# Substitutions in a nanobody designed against a STAS/SEC14 domain protein

The target, a STAS/SEC14 domain-containing protein from Paraglaciecola: MNMTKPLDDSPAHFKIRISERLIVVRTKGTWTLQTDMAYLSELGEAMHSMRGNTWAVLVDMRGWVVPETVSSSPFKLKAQLDRRNQKLECWIVDDMEQGNALLPYFQASGIVPKRFLDPTDAIAYLHHAKFVNDKVSFEQLNGLLERD

The starting nanobody, 125 residues long: QVQLVETGGGLVQAGGSLRLSCAASGRTFSSYNMAWFRQAPGTEREFVALIMRFSVTFYADSVKGRFVISRDNDKNMAYLQMNSLKSEDTAIYYCGAAATRAYENIFSPESYAYWGQGTQVTVSS

Backbone model:
Amino acid sequence: MNMTKPLDDSPAHFKIRISERLIVVRTKGTWTLQTDMAYLSELGEAMHSMRGNTWAVLVDMRGWVVPETVSSSPFKLKAQLDRRNQKLECWIVDDMEQGNALLPYFQASGIVPKRFLDPTDAIAYLHHAKFVNDKVSFEQLNGLLERD
Amino acid sequence: QVQLVETGGGLVQAGGSLRLSCAASGRTFSSYNMAWFRQAPGTEREFVALIMRFSVTFYADSVKGRFVISRDNDKNMAYLQMNSLKSEDTAIYYCGAAATRAYENIFSPESYAYWGQGTQVTVSS
């Protein structure tokens, strides 16, 4: 008897919000090229709005899948983003290997993304680096992402 | 809704540089993804470079590291700086505009509703 678990079929999506000098991102589900390109467009807009200041990014990528057909497009393209004045990249991850396909996007900037299994640790790190206020919790940032 | 005019083409020796400009008229230039394609005789238009509404860019492998796409939304301009030109870069270069939500097939000419007339780039050895 073949007992298979259903694949995670949650709708592919992302949300991007800004909290002062922090870009807060939630990604999940299995992406298509359309979703990936829409994400890069909205991320680029958020980064553009950070001009003239230092800023950081927090990405909660738990439950996120980018198929090889999307990440290895026939054009062999790597999007180039303008990360000038970005100081930190923090990732909340399912495991410590998640996000390896994203690392090439950071090579020119010299930013090394930091992975956290526990959202509380990511928030504490950002607070220590002065990118979140005192008393900000992950639940408050997550509530910002749900305000649609 | 947008009209596009390319300029800056010409004859250049291998190893040289050219800067192409794409002037847009009409409303809402900042709402479009802008791209450069090129076409050599007997071939289909091929993707060269894309710049989304802001600073996110993509390049074909054949030009990456040599070409730089940019835009100035205040001046309604897109640009292609072409350096270290090779004879294989000889083509008519076209700028195209696509709506910000038309990402399906964004690297194919079919996604672009508006085109300029093209500008010839010839690279001599």
């Amino acid at each position: 008897m073949n007992m298979t678990k259903p694949l995670d079929d949650s709708p592919a999506h992302f949300k991007i919000r800004i909290s002062e000098r922090l870009i807060v991102v939630r990604t999940k589900g299995t992406w298509t090229l359309q979703t990936d390109m829409a994400y890069l467009s909205e991320l680029g807009e958020a980064m553009h709005s950070m001009r003239g200041n230092t800023w950081a990014v927090l990405v909660d990528m738990r439950g996120w899948v980018v198929p090889e057909t999307v990440s290895s497009s026939p054009f062999k393209l790597k999007a180039q983003l303008d990360r000038r004045n970005q100081k930190l990249e923090c990732w909340i991850v399912d495991d410590m290997e998640q996000g390896n396909a994203l690392l090439p996007y950071f090579q020119a900037s010299g930013i090394v993304p930091k992975r956290f299994l526990d959202p509380t640790d990511a928030i504490a790190y950002l607070h220590h680096a002065k990118f979140v206020n005192d008393k900000v919790s992950f639940e408050q940032l997550n509530g910002l992402l749900e305000r649609d | 809704q947008v009209q596009l005019v390319e300029t800056g083409g010409g004859l250049v020796q291998a190893g040289g540089s050219l800067r192409l400009s794409c002037a847009a008229s009409g409303r809402t230039f900042s709402s479009y993804n802008m791209a450069w394609f090129r076409q050599a005789p007997g071939t289909e238009r091929e993707f060269v470079a894309l710049i989304m509404r802001f600073s996110v860019t993509f390049y074909a492998d054949s030009v990456k590291g040599r070409f730089v796409i940019s835009r100035d939304n205040d001046k309604n301009m897109a640009y292609l700086q072409m350096n270290s030109l090779k004879s294989e870069d000889t083509a008519i270069y076209y700028c195209g505009a696509a709506a910000t939500r038309a990402y399906e097939n964004i690297f194919s000419p079919e996604s672009y509703a508006y085109w300029g007339q093209g500008t010839q780039v010839t690279v001599s050895s």

The site on the target includes a helical stretch (Q34, M37, A38, L40, S41, G44, E45 and H48), the helical residues F75 and K78, and a loop from A79 to D82. The nanobody meets it mainly through CDR2 and CDR3. Numbering is sequential along each chain, with no antibody scheme applied.

All structures and binding effects here are computed predictions, not experimental findings. Each round makes substitutions in the parent, the best nanobody so far, and is compared with it. Because substitutions come in groups, their individual contributions can only be inferred.

Round 1. With M52Y, R101K and I106T, predicted affinity decreases sharply. In CDR2, Y52 touches target L40 and S41 but loses methionine's contact with M37. In CDR3, K101 lacks the backbone hydrogen bond to target Q34, and T106 only grazes M37 and F75. Binder F47 also leaves target F75, while binder Y103 loses its M37 contact and its S41 hydrogen bond. These losses suggest a loosened grip on the hydrophobic part of the site. The starting design remains the parent.

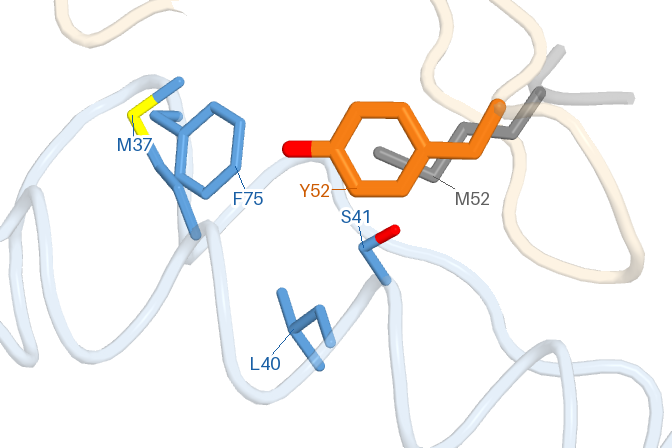
M52Y near target M37, L40, S41 and F75, with the old side chain gray, the new one orange and target residues blue. These views use one predicted model apiece and draw its polar contacts as dashes; some don't hold up in repeat predictions, and the text doesn't count them.

Round 2. The variant carrying L50F, T57N and Y103L underperforms badly in silico. It has no reliable modelled position, so its contacts are unknown. In the parent, the Y103 ring lies against target Q34, M37, A38 and S41, a surface that leucine may cover less well. The parent is kept.

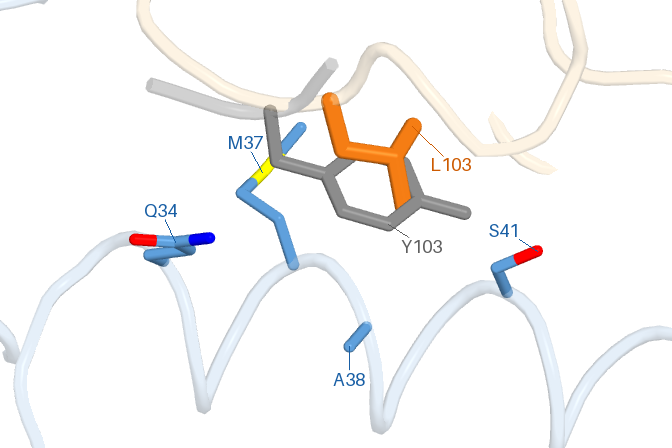
Y103L with target Q34, M37, A38 and S41.

Round 3. For F54H, Y103W and F107M, the predicted effect is negative. In CDR2, H54 still rests against target E45 and H48. W103 preserves tyrosine's packing but loses the hydrogen bond to target S41. In CDR3, M107 holds target F75 and gives up M37, and framework F47 loses F75. Thinner hydrophobic packing may contribute, and the substitutions are dropped.

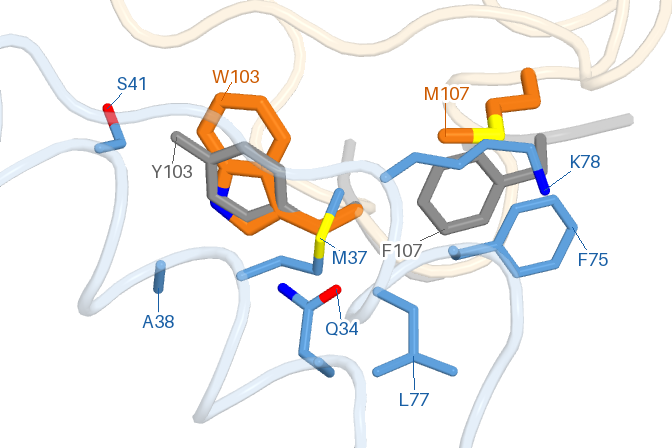
Y103W and F107M with target residues including M37, S41 and F75.

Round 4. L50Y, M52I and Y103K produce a large decrease in predicted affinity. The model cannot place this variant with confidence. Lysine replaces a ring beside target M37 and A38 with a flexible, charged chain, a plausible liability, though the two CDR2 substitutions could matter as much. None is retained.

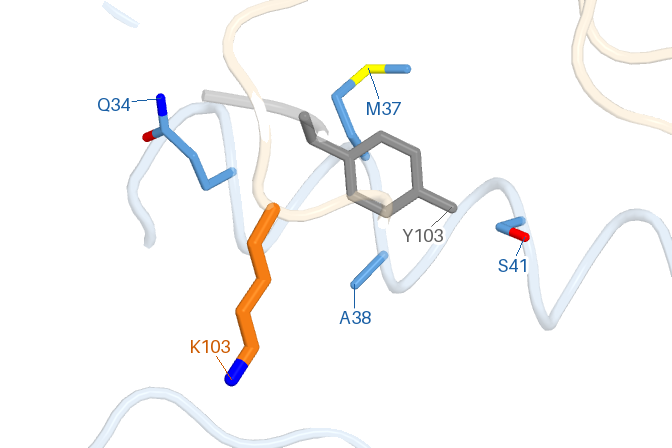
Y103K beside target Q34, M37, A38 and S41.

Round 5. The predicted effect of R53K, F58D and R101G is strongly negative, and the binding geometry is uncertain. In the parent's CDR2, R53 forms a salt bridge with target E45, and F58 nestles against target M37, L40 and A79. Lysine keeps the charge at 53, whereas aspartate at 58 would put a charge among nonpolar side chains, which is probably costly. The parent stands.

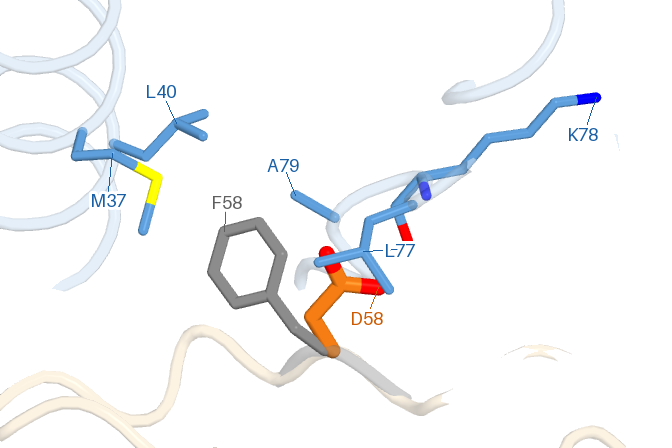
F58D overlaid on the parent's pose, with target residues including M37, L40 and A79.

Round 6. With T57I, Y59M and F107D, the design outperforms the parent in silico. I57 keeps threonine's backbone-to-backbone hydrogen bond with target Q80. M59 only brushes target K78 and Q80, where tyrosine sat against Q80, and D107 keeps target F75 but loses M37. The gains appear elsewhere: binder L50 and I106 now meet target F75, and binder F58 reaches target K78. Smaller side chains at 59 and 107 may together let their neighbours settle closer, although M107 came with no such gains in round 3. This variant becomes the parent.

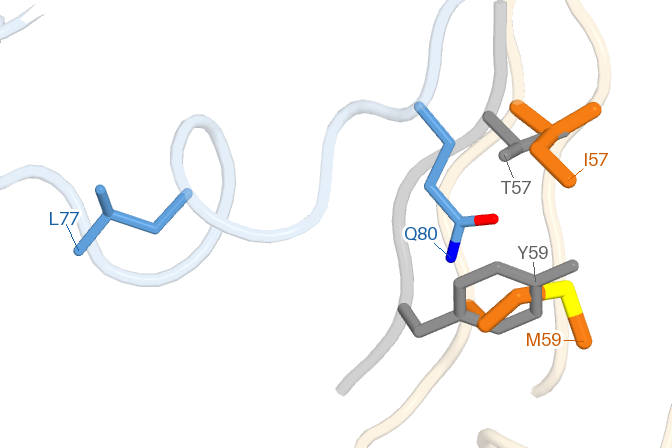
T57I and Y59M near target L77 and Q80.

Round 7. M52F, Y103F and I106L are introduced, and predicted affinity increases. F52 takes over methionine's contacts with target M37, L40 and S41, and L106 stays against target F75. F103 covers target M37, A38 and S41 without tyrosine's hydrogen bonds to Q34 and S41. Binder R101 also loses its bond to target Q34, so these polar contacts appear dispensable here. Two nonpolar rings may fit the helix around M37 better, though the contacts alone do not explain the gain. All three substitutions pass into the new parent.

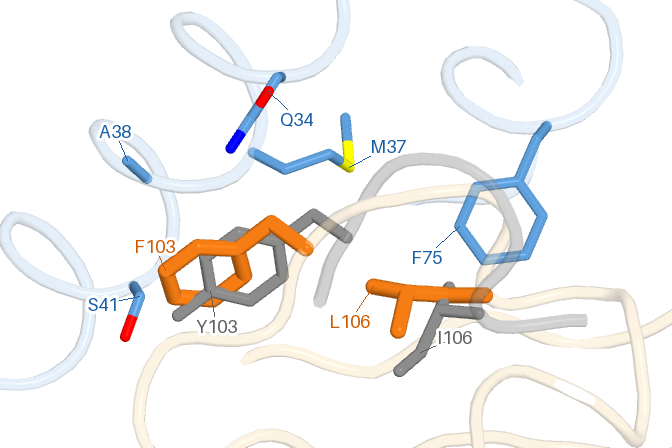
Y103F and I106L with target Q34, M37, A38, S41 and F75.

Round 8. A design with F54Y, S55P and M59Y underperforms in silico. Y54 keeps the contacts with target E45 and H48, and P55, like serine, makes only glancing contact. The restored Y59 leans on target Q80 again, and binder D61 gains a salt bridge with target K78. However, binder F52 loses target M37, and I57 no longer packs against target Q80. The new charge pair apparently does not make up for that lost packing. The round 7 parent stays.

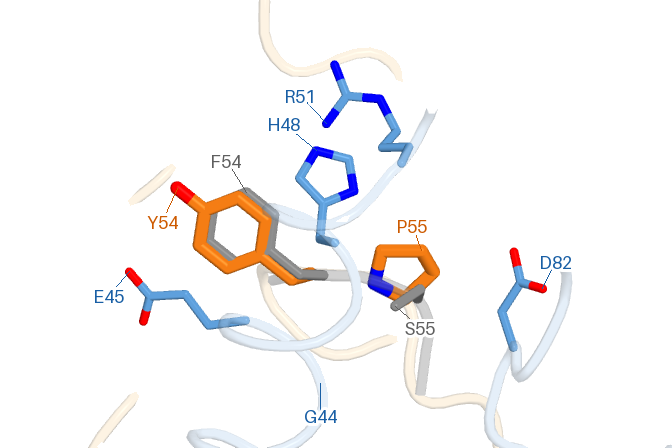
F54Y and S55P with target residues including G44, E45, H48 and D82.

Round 9. After F52R, I57T and L106V, predicted affinity decreases steeply. No trustworthy complex emerges. Arginine would bring a charge to target M37 and L40, and the shorter valine might fall short of target F75. Threonine at 57 bonded to target Q80 in the starting design, making it a less likely culprit. The parent is unchanged.

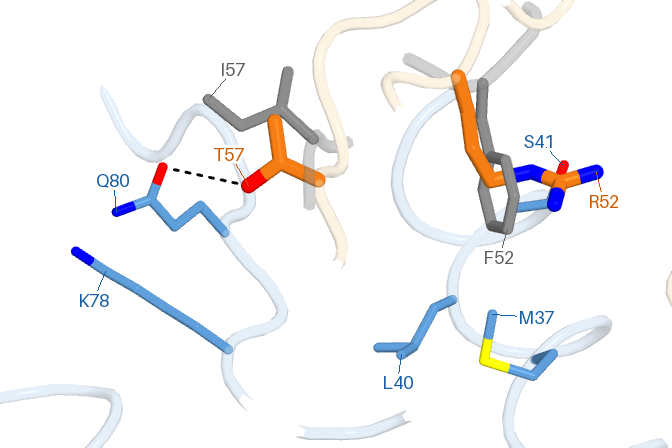
I57T and F52R with target M37, L40, S41, K78 and Q80.

Round 10. L50G, F54Y and V56R have a large negative predicted effect, and the model finds no convincing placement. Glycine removes a side chain that met target F75. The parent's V56 sits against target L40 and L81, a nonpolar spot probably ill suited to a long, charged arginine. The variant is set aside.

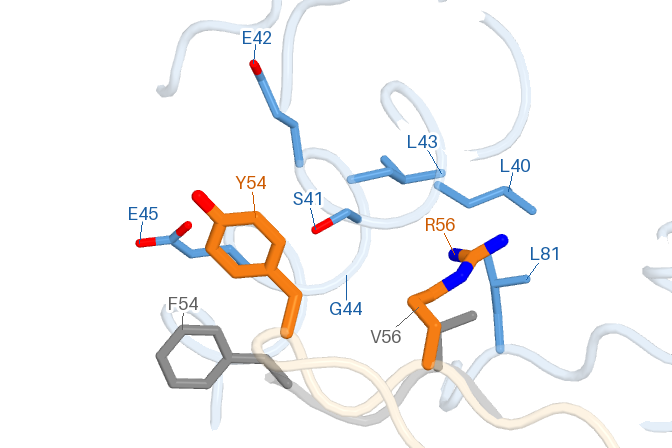
F54Y and V56R superposed on the parent's pose, with target residues including L40, E45 and L81.

Round 11. Combining F52T, F54Y and F103G gives a design that underperforms by a wide margin in silico. Its position on the target is unresolved. Two rings that contacted target M37 and S41 give way to a small polar side chain and none at all, presumably leaving that helix poorly covered. The parent carries on.

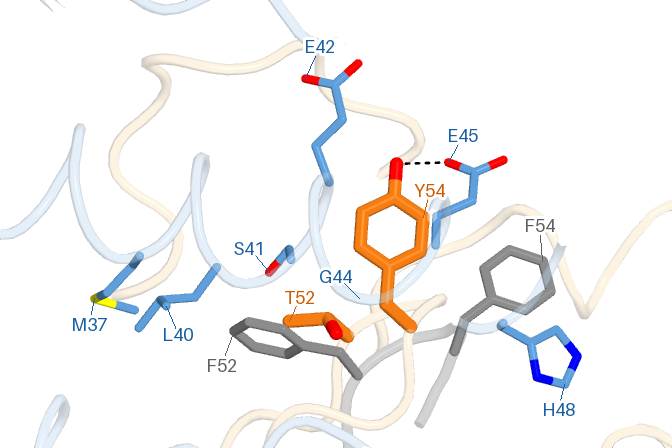
F54Y and F52T with target residues including M37, S41, E45 and H48.

Round 12. For L50I, F54M and F58N, predicted affinity decreases greatly, with no dependable structure to inspect. The first two substitutions stay hydrophobic. The third puts a small polar amide in place of a ring spanning target M37, F75, K78 and A79, making it the most obvious suspect. None goes forward.

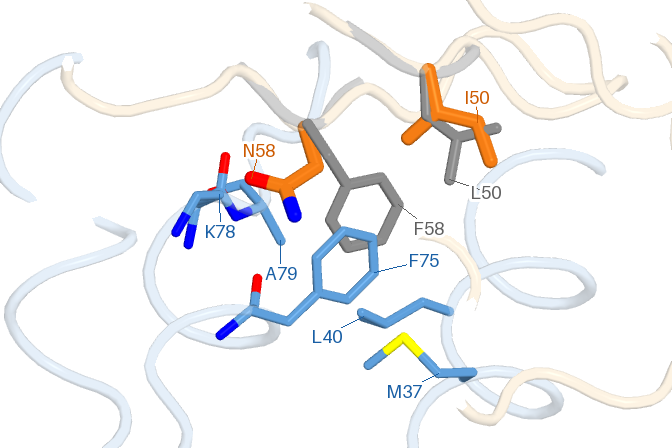
F58N and L50I laid onto the parent's pose, with target M37, L40, F75, K78 and A79.

Round 13. F52M, L106R and D107S together have a strongly negative predicted effect. The docking is again unclear. Methionine served at 52 in earlier parents, which directs suspicion toward CDR3, where L106 and D107 both contacted target F75. Arginine may be a poor replacement for leucine's compact nonpolar surface. The parent is retained.

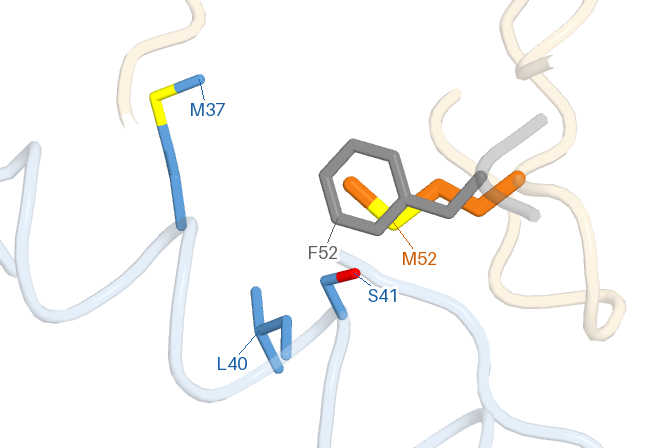
F52M beside target M37, L40 and S41.

Round 14. With L50W, I57M and F103I, the nanobody underperforms severely in silico and cannot be reliably positioned. All three new residues are hydrophobic, so shape probably matters too. Tryptophan may crowd target F75, and branched isoleucine may not reproduce a flat ring's fit against target M37, A38 and S41. The parent holds.

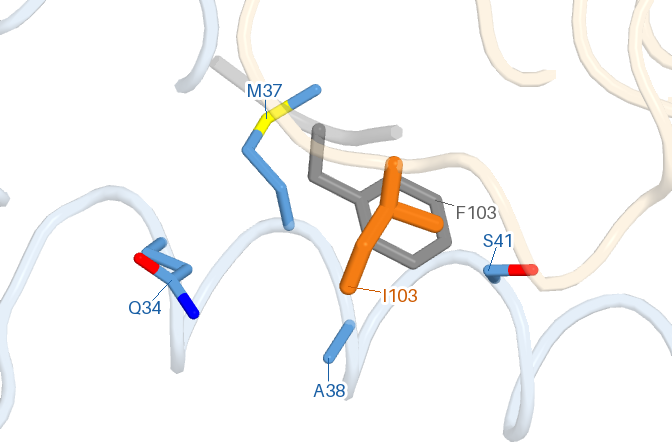
F103I with target Q34, M37, A38 and S41.

Round 15. F52Y, R53K and F58L bring a large decrease in predicted affinity, and the modelled arrangement is too uncertain to interpret. Each looks conservative. Yet Y52 adds a hydroxyl near target M37 and L40, K53 changes the partner of target E45, and L58 offers less surface to target M37 and F75. Any of these could contribute, and the parent is kept.

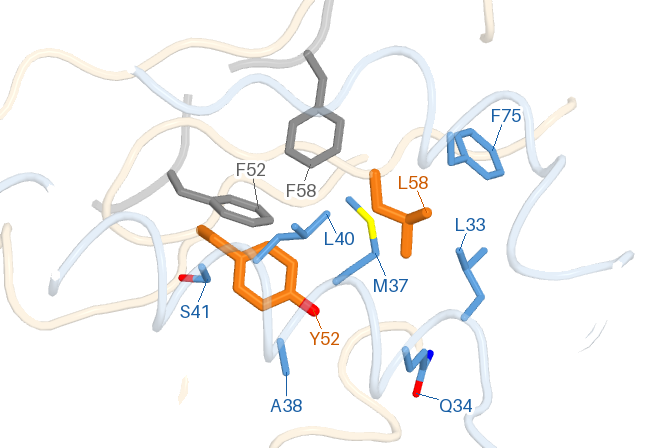
F52Y and F58L with target residues including M37, L40, S41 and F75.

The best design overall comes from round 7 and carries M52F, T57I, Y59M, Y103F, I106L and F107D. Its interface is modelled with confidence, and it far outperforms the starting nanobody in silico.

Its sequence: QVQLVETGGGLVQAGGSLRLSCAASGRTFSSYNMAWFRQAPGTEREFVALIFRFSVIFMADSVKGRFVISRDNDKNMAYLQMNSLKSEDTAIYYCGAAATRAFENLDSPESYAYWGQGTQVTVSS

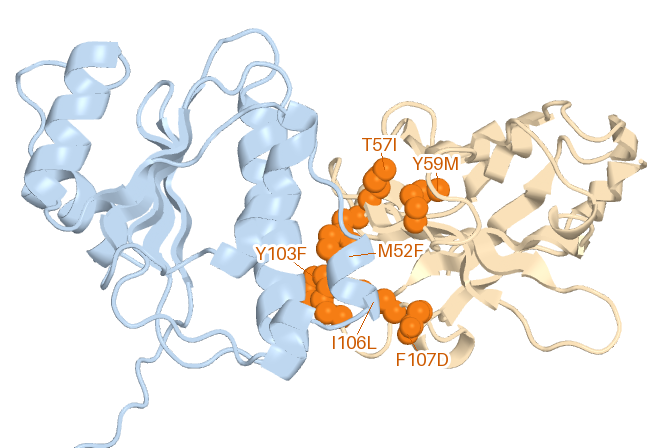
The whole final complex, with the target pale blue, the nanobody pale orange and the side chains that differ from the start as orange spheres.

The predictions favor a largely hydrophobic binder surface that covers target M37 and F75 together. Phenylalanines at binder positions 52 and 103 cover the helix around M37 and S41, while F58 spans M37 and F75. Binder F47, L50, L106 and D107 also contact target F75, so position 107 need not be aromatic. A small nonpolar residue at 56 suits target L40 and L81. Around this core, the favored design keeps the backbone hydrogen bond from 57 to target Q80, the R53 salt bridge to target E45, and F54 against target E45 and H48.

The predictions disfavor groups of substitutions that put charge at 52, 56, 58, 103 or 106, remove the ring at 58 or 103, or replace L50 or F54, although no single substitution is tested alone. On this target, they appear to reward well-fitted nonpolar packing more than an extra hydrogen bond or salt bridge.